# Shaping a Minibinder for a Streptomyces AbrB/MazE/SpoVT Protein

The target is an AbrB/MazE/SpoVT family DNA-binding domain-containing protein from Streptomyces, or possibly one domain of it.

Target sequence: MEDKTPAPPRVVVDEPLDGRRRVLIDGADVGVVVSPDELRRLLHRAGVMEEDAPLDNPELIEWNGGGPDDWPAAPR

The binder is a helical miniprotein of 93 residues.

Starting design: SEIVRLIREIQRIGRRYARNLAAGRTEGGKEIVEELARAANKLFPLIEEKYPELVRSARSKLNKLLKFPADRRKAARLIKQFMTVIKIIAADQ

Co-folded model of the target and the binder:
């Protein structure tokens, strides 16, 4: 009865830090990425996303501290 | 190569364990997790320099599996997480 909450997204992308974003897949820390292309390759390698799928599916990916277009450059 | 052979062995053992857990079978879970650990302990030193964060994550999940091999819900979550990390390493080979 009481545990009918939607499944959480499989992927969590943390807020950017020094131009890098940490990624968790199914709660496993799988490292950091520096670009949307690198994230896409990582998720494809993990088998959680098709190679050409969009990165803005909120049922799959939780974006913290900015969306898929927010990859700030490293500090000058 | 030895790395690829070990990865495939780990994947075979891990899939067998995951299938057993999904079917409600916990009998022999400790032995399977120990078999998994033996293969992983051969693999990790070979790849740790190249994949330090992935190895750390996989080792953490494996250590937890060794503590709770018959807790079906926890073990099912842990083996899924472990296999996801192994899959990422495998795809980079």

The site on the target spans strands, loops and a helix. It offers nonpolar side chains at Ile25, Ala28, Val30, Leu42 and Ala46, along with charged ones at Arg10, Arg22, Asp26, Asp29 and Arg45. The binder meets this surface with its third and fourth helices.

Every structure and binding effect described here is predicted by computation, not measured. Each design makes one mutation in the working design, the best one so far, and is compared with it.

## 1. Val85 to Trp

Q: The binder's Val85, in helix 4, only grazes the target's Ala28 and Val30. What happens when it becomes Trp?

A: The design is less likely to bind, by the model, and Val stays. No reliable arrangement of the complex emerges, perhaps because there is no room for an indole ring.

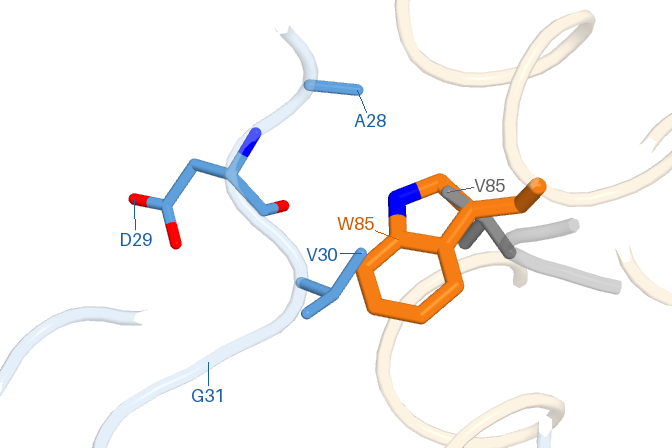
Val85 to Trp, with the old side chain gray, the new one orange, and target residues Ala28, Asp29, Val30 and Gly31 blue. Each close-up shows one of several predicted models, with close polar atoms joined by dashes; only those that persist from model to model count as bonds in the text.

## 2. Lys80 to Arg

Q: Lys80, in binder helix 4, rests against the target's Asp26 and lies near the target's Arg10, which is also positive. How does Arg compare?

A: By the model, binding is about as likely as before, so the working design is unchanged. Arg80 loses the packing against Asp26 and remains close to Arg10, which presumably leaves any repulsion in place.

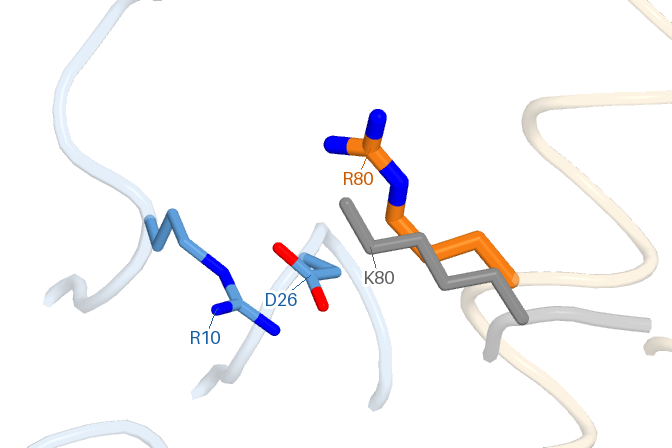
Lys80 to Arg, beside target Arg10 and Asp26.

## 3. Leu54 to Asp

Q: In helix 3, the binder's Leu54 leans on the target's Val30. What does Asp do here?

A: It makes binding less likely in the model, and Leu is retained. The binder has no dependable placement. A plausible reason is that a carboxylate gives up water at a cost that a nonpolar valine cannot repay.

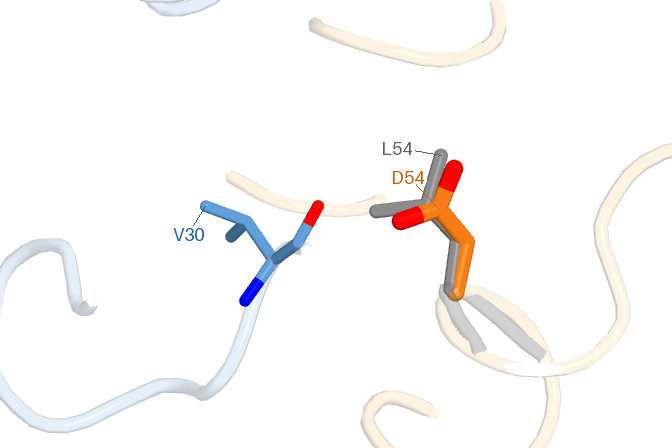
Leu54 to Asp, overlaid on the earlier design's pose, with target Val30.

## 4. Val85 to Phe

Q: Return to the binder's Val85 and its faint contact with target Ala28 and Val30. What about Phe?

A: This design is less likely to bind, by the model, and is dropped. As with Trp, the complex is uncertain, suggesting that a light contact need not mean spare room for a ring.

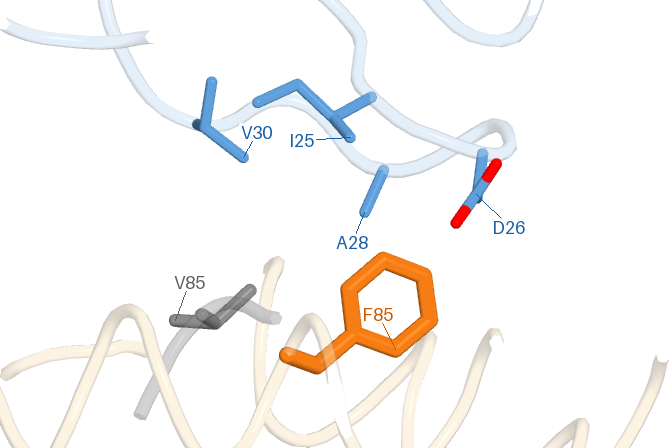
Val85 to Phe, near target Ile25, Asp26, Ala28 and Val30.

## 5. Thr84 to Arg

Q: Thr84, in binder helix 4, sits against the target's Ile25. What follows if it becomes Arg?

A: The model makes binding less likely, so Thr remains. The prediction settles on no clear binding mode. A long, charged side chain probably suits the hydrocarbon surface of Ile25 poorly.

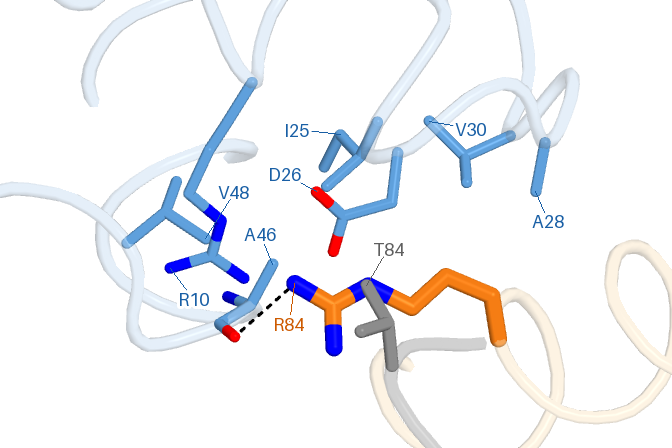
Thr84 to Arg, with target residues including Arg10, Ile25, Asp26 and Val30.

## 6. Asp92 to Ala

Q: Near the end of helix 4, the binder's Asp92 touches the target's Arg45. How does Ala fare?

A: With Ala the design is less likely to bind, by the model, and Asp is kept. The new contacts cannot be read with confidence. Although Asp92 shows no salt bridge, its negative charge may help beside the arginine.

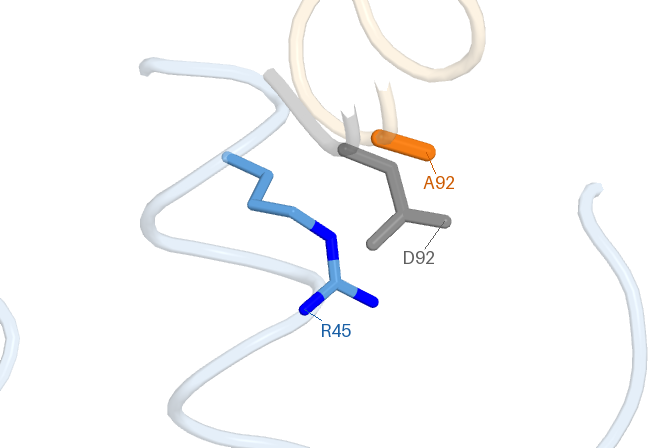
Asp92 to Ala, next to target Arg45.

## 7. Ile88 to Met

Q: The binder's Ile88, in helix 4, nestles among target Val30, Leu42, Arg45 and Ala46. What is the effect of Met?

A: Binding becomes less likely, by the model, and Ile stays. No trustworthy complex is predicted. Met is also nonpolar, but its flexible, unbranched chain may fill this space less snugly.

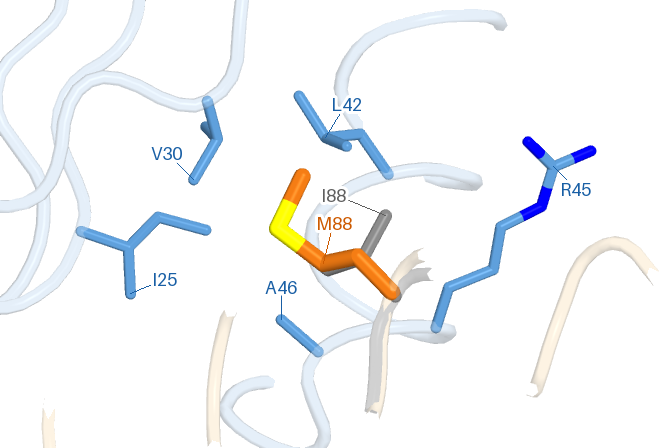
Ile88 to Met, overlaid on the earlier design's pose, with target Ile25, Val30, Leu42, Arg45 and Ala46.

## 8. Ile88 to Leu

Q: Suppose the binder's Ile88, lying against those same target residues, becomes its isomer Leu. What then?

A: The model finds this design less likely to bind, and it is set aside. The binder's position becomes uncertain. Since Leu mainly moves the branch point, shape appears to matter as well as hydrophobicity.

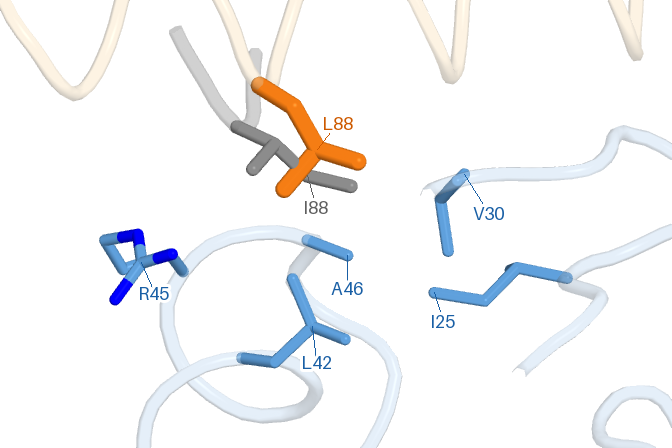
Ile88 to Leu, among target Ile25, Val30, Leu42, Arg45 and Ala46.

## 9. Lys80 to His

Q: The binder's Lys80 still touches target Asp26, close to the positive charge of target Arg10. What does His bring?

A: The design is far more likely to bind, by the model, and becomes the working design. His80 both touches Asp26 and hydrogen-bonds to it. The like-charge pairing with Arg10 disappears, as does another between binder Arg56 and target Arg22. Mostly neutral, His probably helps by engaging the aspartate without repelling the arginine.

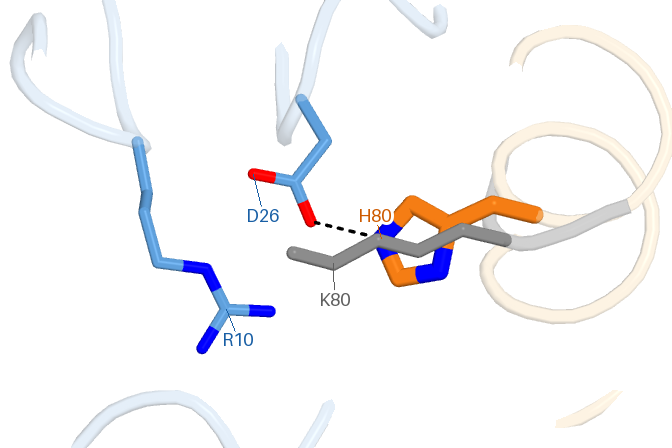
Lys80 to His, beside target Arg10 and Asp26.

## 10. Lys61 to Leu

Q: In this working design, Lys61 of binder helix 3 just brushes the target's Gly27 and Ala28. What if it becomes Leu?

A: By the model, the result is more likely to bind, and Leu61 is carried forward with His80. It makes no consistent contact with the target, so the contacts do not explain the gain.

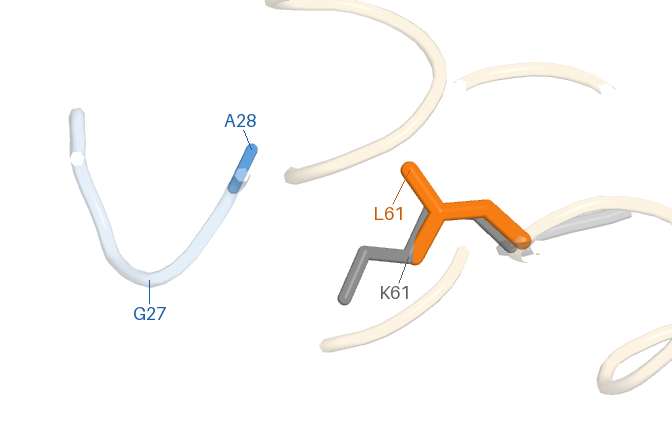
Lys61 to Leu, with target Gly27 and Ala28.

## 11. Glu53 to Ile

Q: Glu53, in binder helix 3, now has only glancing contact with target Arg22, Gly31 and Val32. How does Ile do?

A: Binding is far less likely, by the model, so Glu stays. Ile53 lies against Gly31 but offers no charge. Glu53 forms a salt bridge with Arg22 in the starting design, and losing that attraction may be the cost.

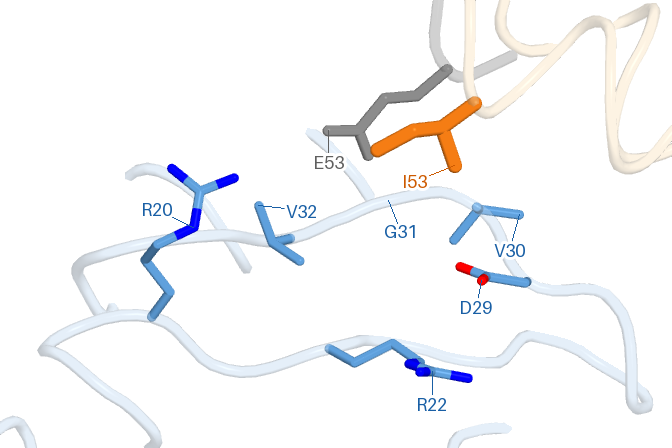
Glu53 to Ile, with target residues including Arg20, Arg22, Gly31 and Val32.

## 12. Gln81 to His

Q: From helix 4, the binder's Gln81 hydrogen-bonds to the backbone of target Asp26 and lies along target Gly27 and Ala28. What happens with His?

A: The design is far less likely to bind, according to the model, and is discarded. It has no convincing bound arrangement. A rigid ring may be unable to reach the backbone as the flexible amide does.

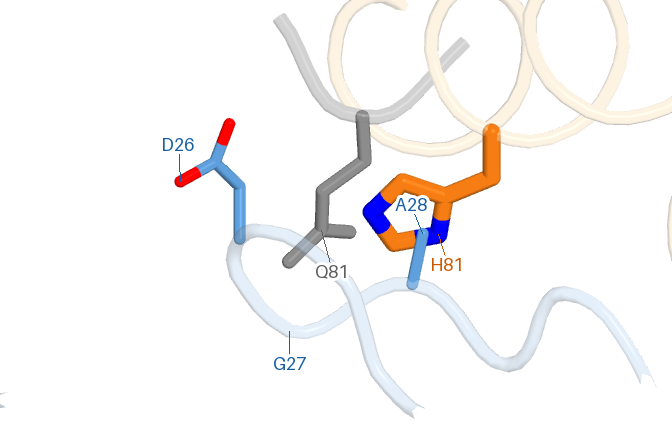
Gln81 to His, near target Asp26, Gly27 and Ala28.

## 13. Ile88 to Met, with His80 and Leu61

Q: The binder's Ile88 still contacts target Val30, Leu42, Arg45 and Ala46, and its backbone now hydrogen-bonds to Arg45. How does Met fare in this setting?

A: The model rates it far less likely to bind, and Ile is retained. Met88 touches Val30, Leu42 and Ala46 but loses Arg45 entirely, while binder Lys87 loses target Ala46. This suggests that Met disturbs how helix 4 sits against the target's helix.

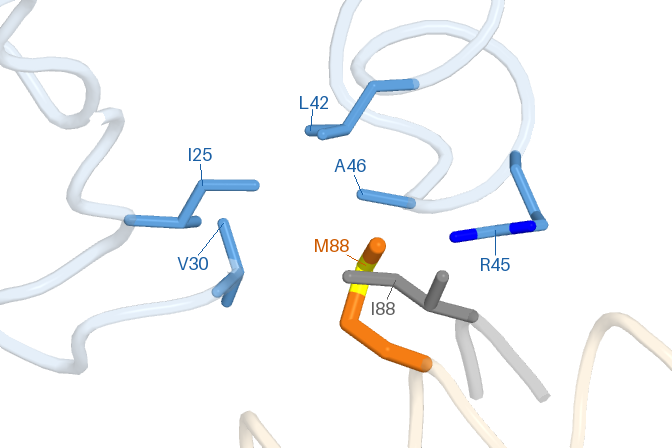
Ile88 to Met, among target Ile25, Val30, Leu42, Arg45 and Ala46.

## 14. His80 to Tyr

Q: The binder's His80 touches target Asp26 and hydrogen-bonds to it. What does Tyr do in its place?

A: This design is less likely to bind, by the model, so His remains. Tyr80 makes the same kinds of contact with Asp26, leaving the difference unexplained, though its larger ring may fit less comfortably.

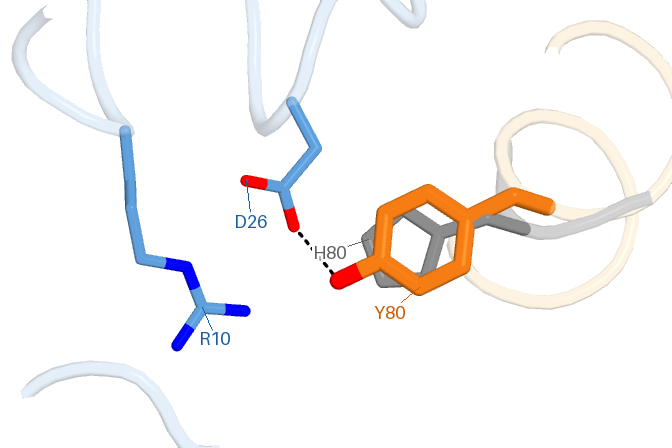
His80 to Tyr, beside target Arg10 and Asp26.

## 15. Ser57 to Asn

Q: Ser57, in binder helix 3, hydrogen-bonds to the backbone of target Asp29. What comes of Asn?

A: In the model, binding is less likely, and the working design keeps Ser. Asn57 preserves the hydrogen bond, so the contacts give no clear cause. The shorter Ser may simply match the spacing better.

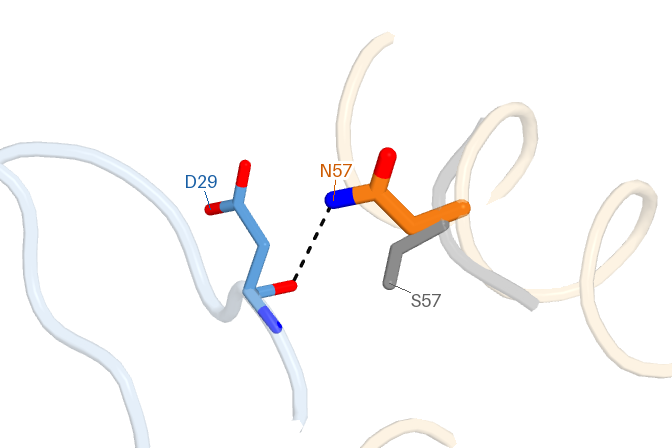
Ser57 to Asn, next to target Asp29.

## 16. Ile88 to Phe

Q: Consider the binder's Ile88 again, set against target Val30, Leu42, Arg45 and Ala46. What about Phe?

A: Phe leaves the design far less likely to bind, by the model, and is not adopted. The binder cannot be placed reliably. As with Met and Leu, the shape probably mismatches the site, here with added bulk.

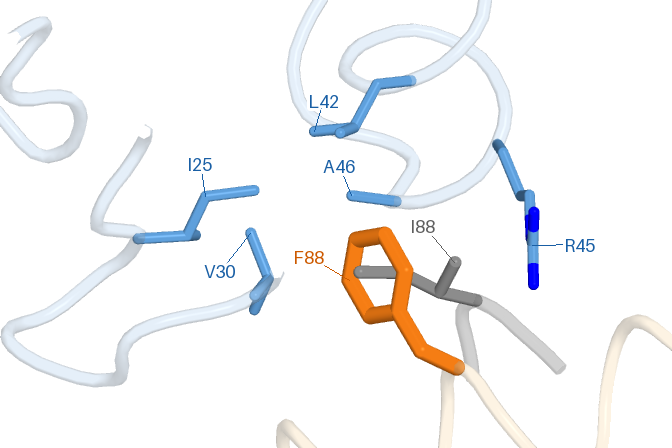
Ile88 to Phe, among target Ile25, Val30, Leu42, Arg45 and Ala46.

## 17. Thr84 to Ala

Q: The binder's Thr84 continues to rest on target Ile25. What is the effect of Ala?

A: By the model, this design is far less likely to bind, and Thr stays. No well-defined complex results, possibly because Ala is too short to maintain the packing.

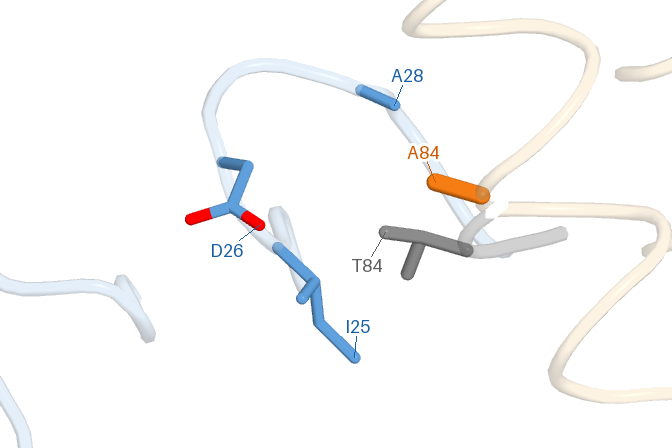
Thr84 to Ala, near target Ile25, Asp26 and Ala28.

## 18. Thr84 to Ile

Q: And if the binder's Thr84, against target Ile25, becomes Ile?

A: The design is more likely to bind, by the model, and takes over as the working design. Ile84 keeps the contact with Ile25 and also reaches target Asp26. It shares threonine's beta branch, so it probably preserves the fit while adding nonpolar surface.

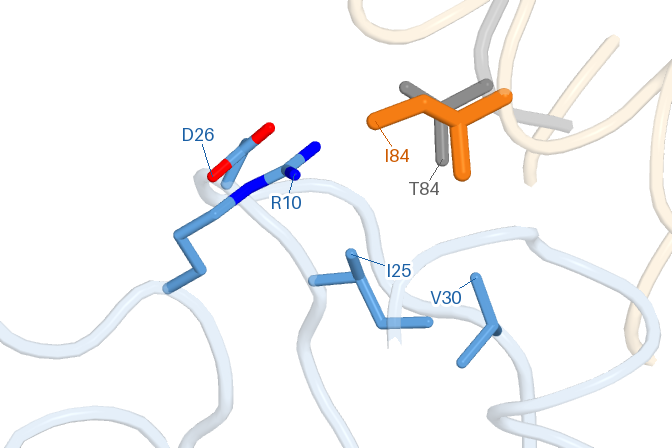
Thr84 to Ile, with target Arg10, Ile25, Asp26 and Val30.

## What this target wants

The best design overall is design 18, which carries Lys80 to His, Lys61 to Leu and Thr84 to Ile. By the model, it is far more likely to bind than the starting design, and its interface is predicted with confidence.

Final design: SEIVRLIREIQRIGRRYARNLAAGRTEGGKEIVEELARAANKLFPLIEEKYPELVRSARSLLNKLLKFPADRRKAARLIHQFMIVIKIIAADQ

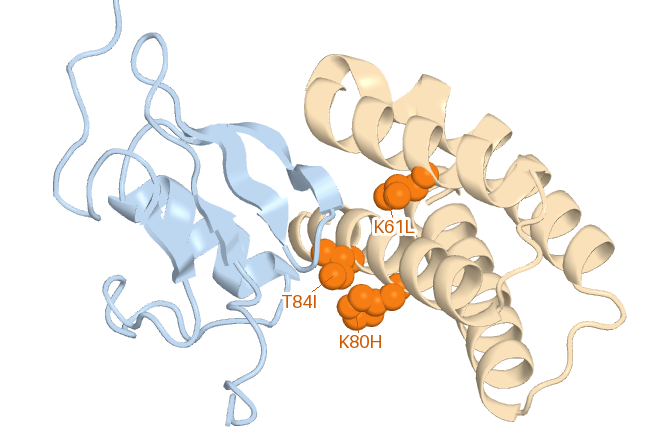
The whole final complex, with the target pale blue, the binder pale orange, and side chains that differ from the start as orange spheres.

The predictions favor closely fitted, branched nonpolar side chains on the binder: Leu54 on target Val30, Ile84 on target Ile25 and Asp26, and Ile88 among target Val30, Leu42, Arg45 and Ala46. They also prefer Leu to Lys at binder position 61, without a contact to explain it.

Around this core they favor neutral hydrogen-bonding groups, with binder His80 meeting target Asp26, and binder Gln81 and Ser57 meeting the backbone of target Asp26 and Asp29, respectively. Acidic residues are favored near target Arg22 and Arg45: in the final design, binder Glu53 forms a salt bridge with the first and binder Asp92 touches the second.

On the binder, the predictions argue against a positive charge at 80, Asp at 54, Arg or Ala at 84, large aromatic rings at 85, and removing the acids at 53 and 92. Even plausible substitutes are disfavored, including Asn at 57, Tyr in place of His80, His at 81, and Leu, Met or Phe at 88, so a side chain here seems to need the matching shape as well as the matching chemistry.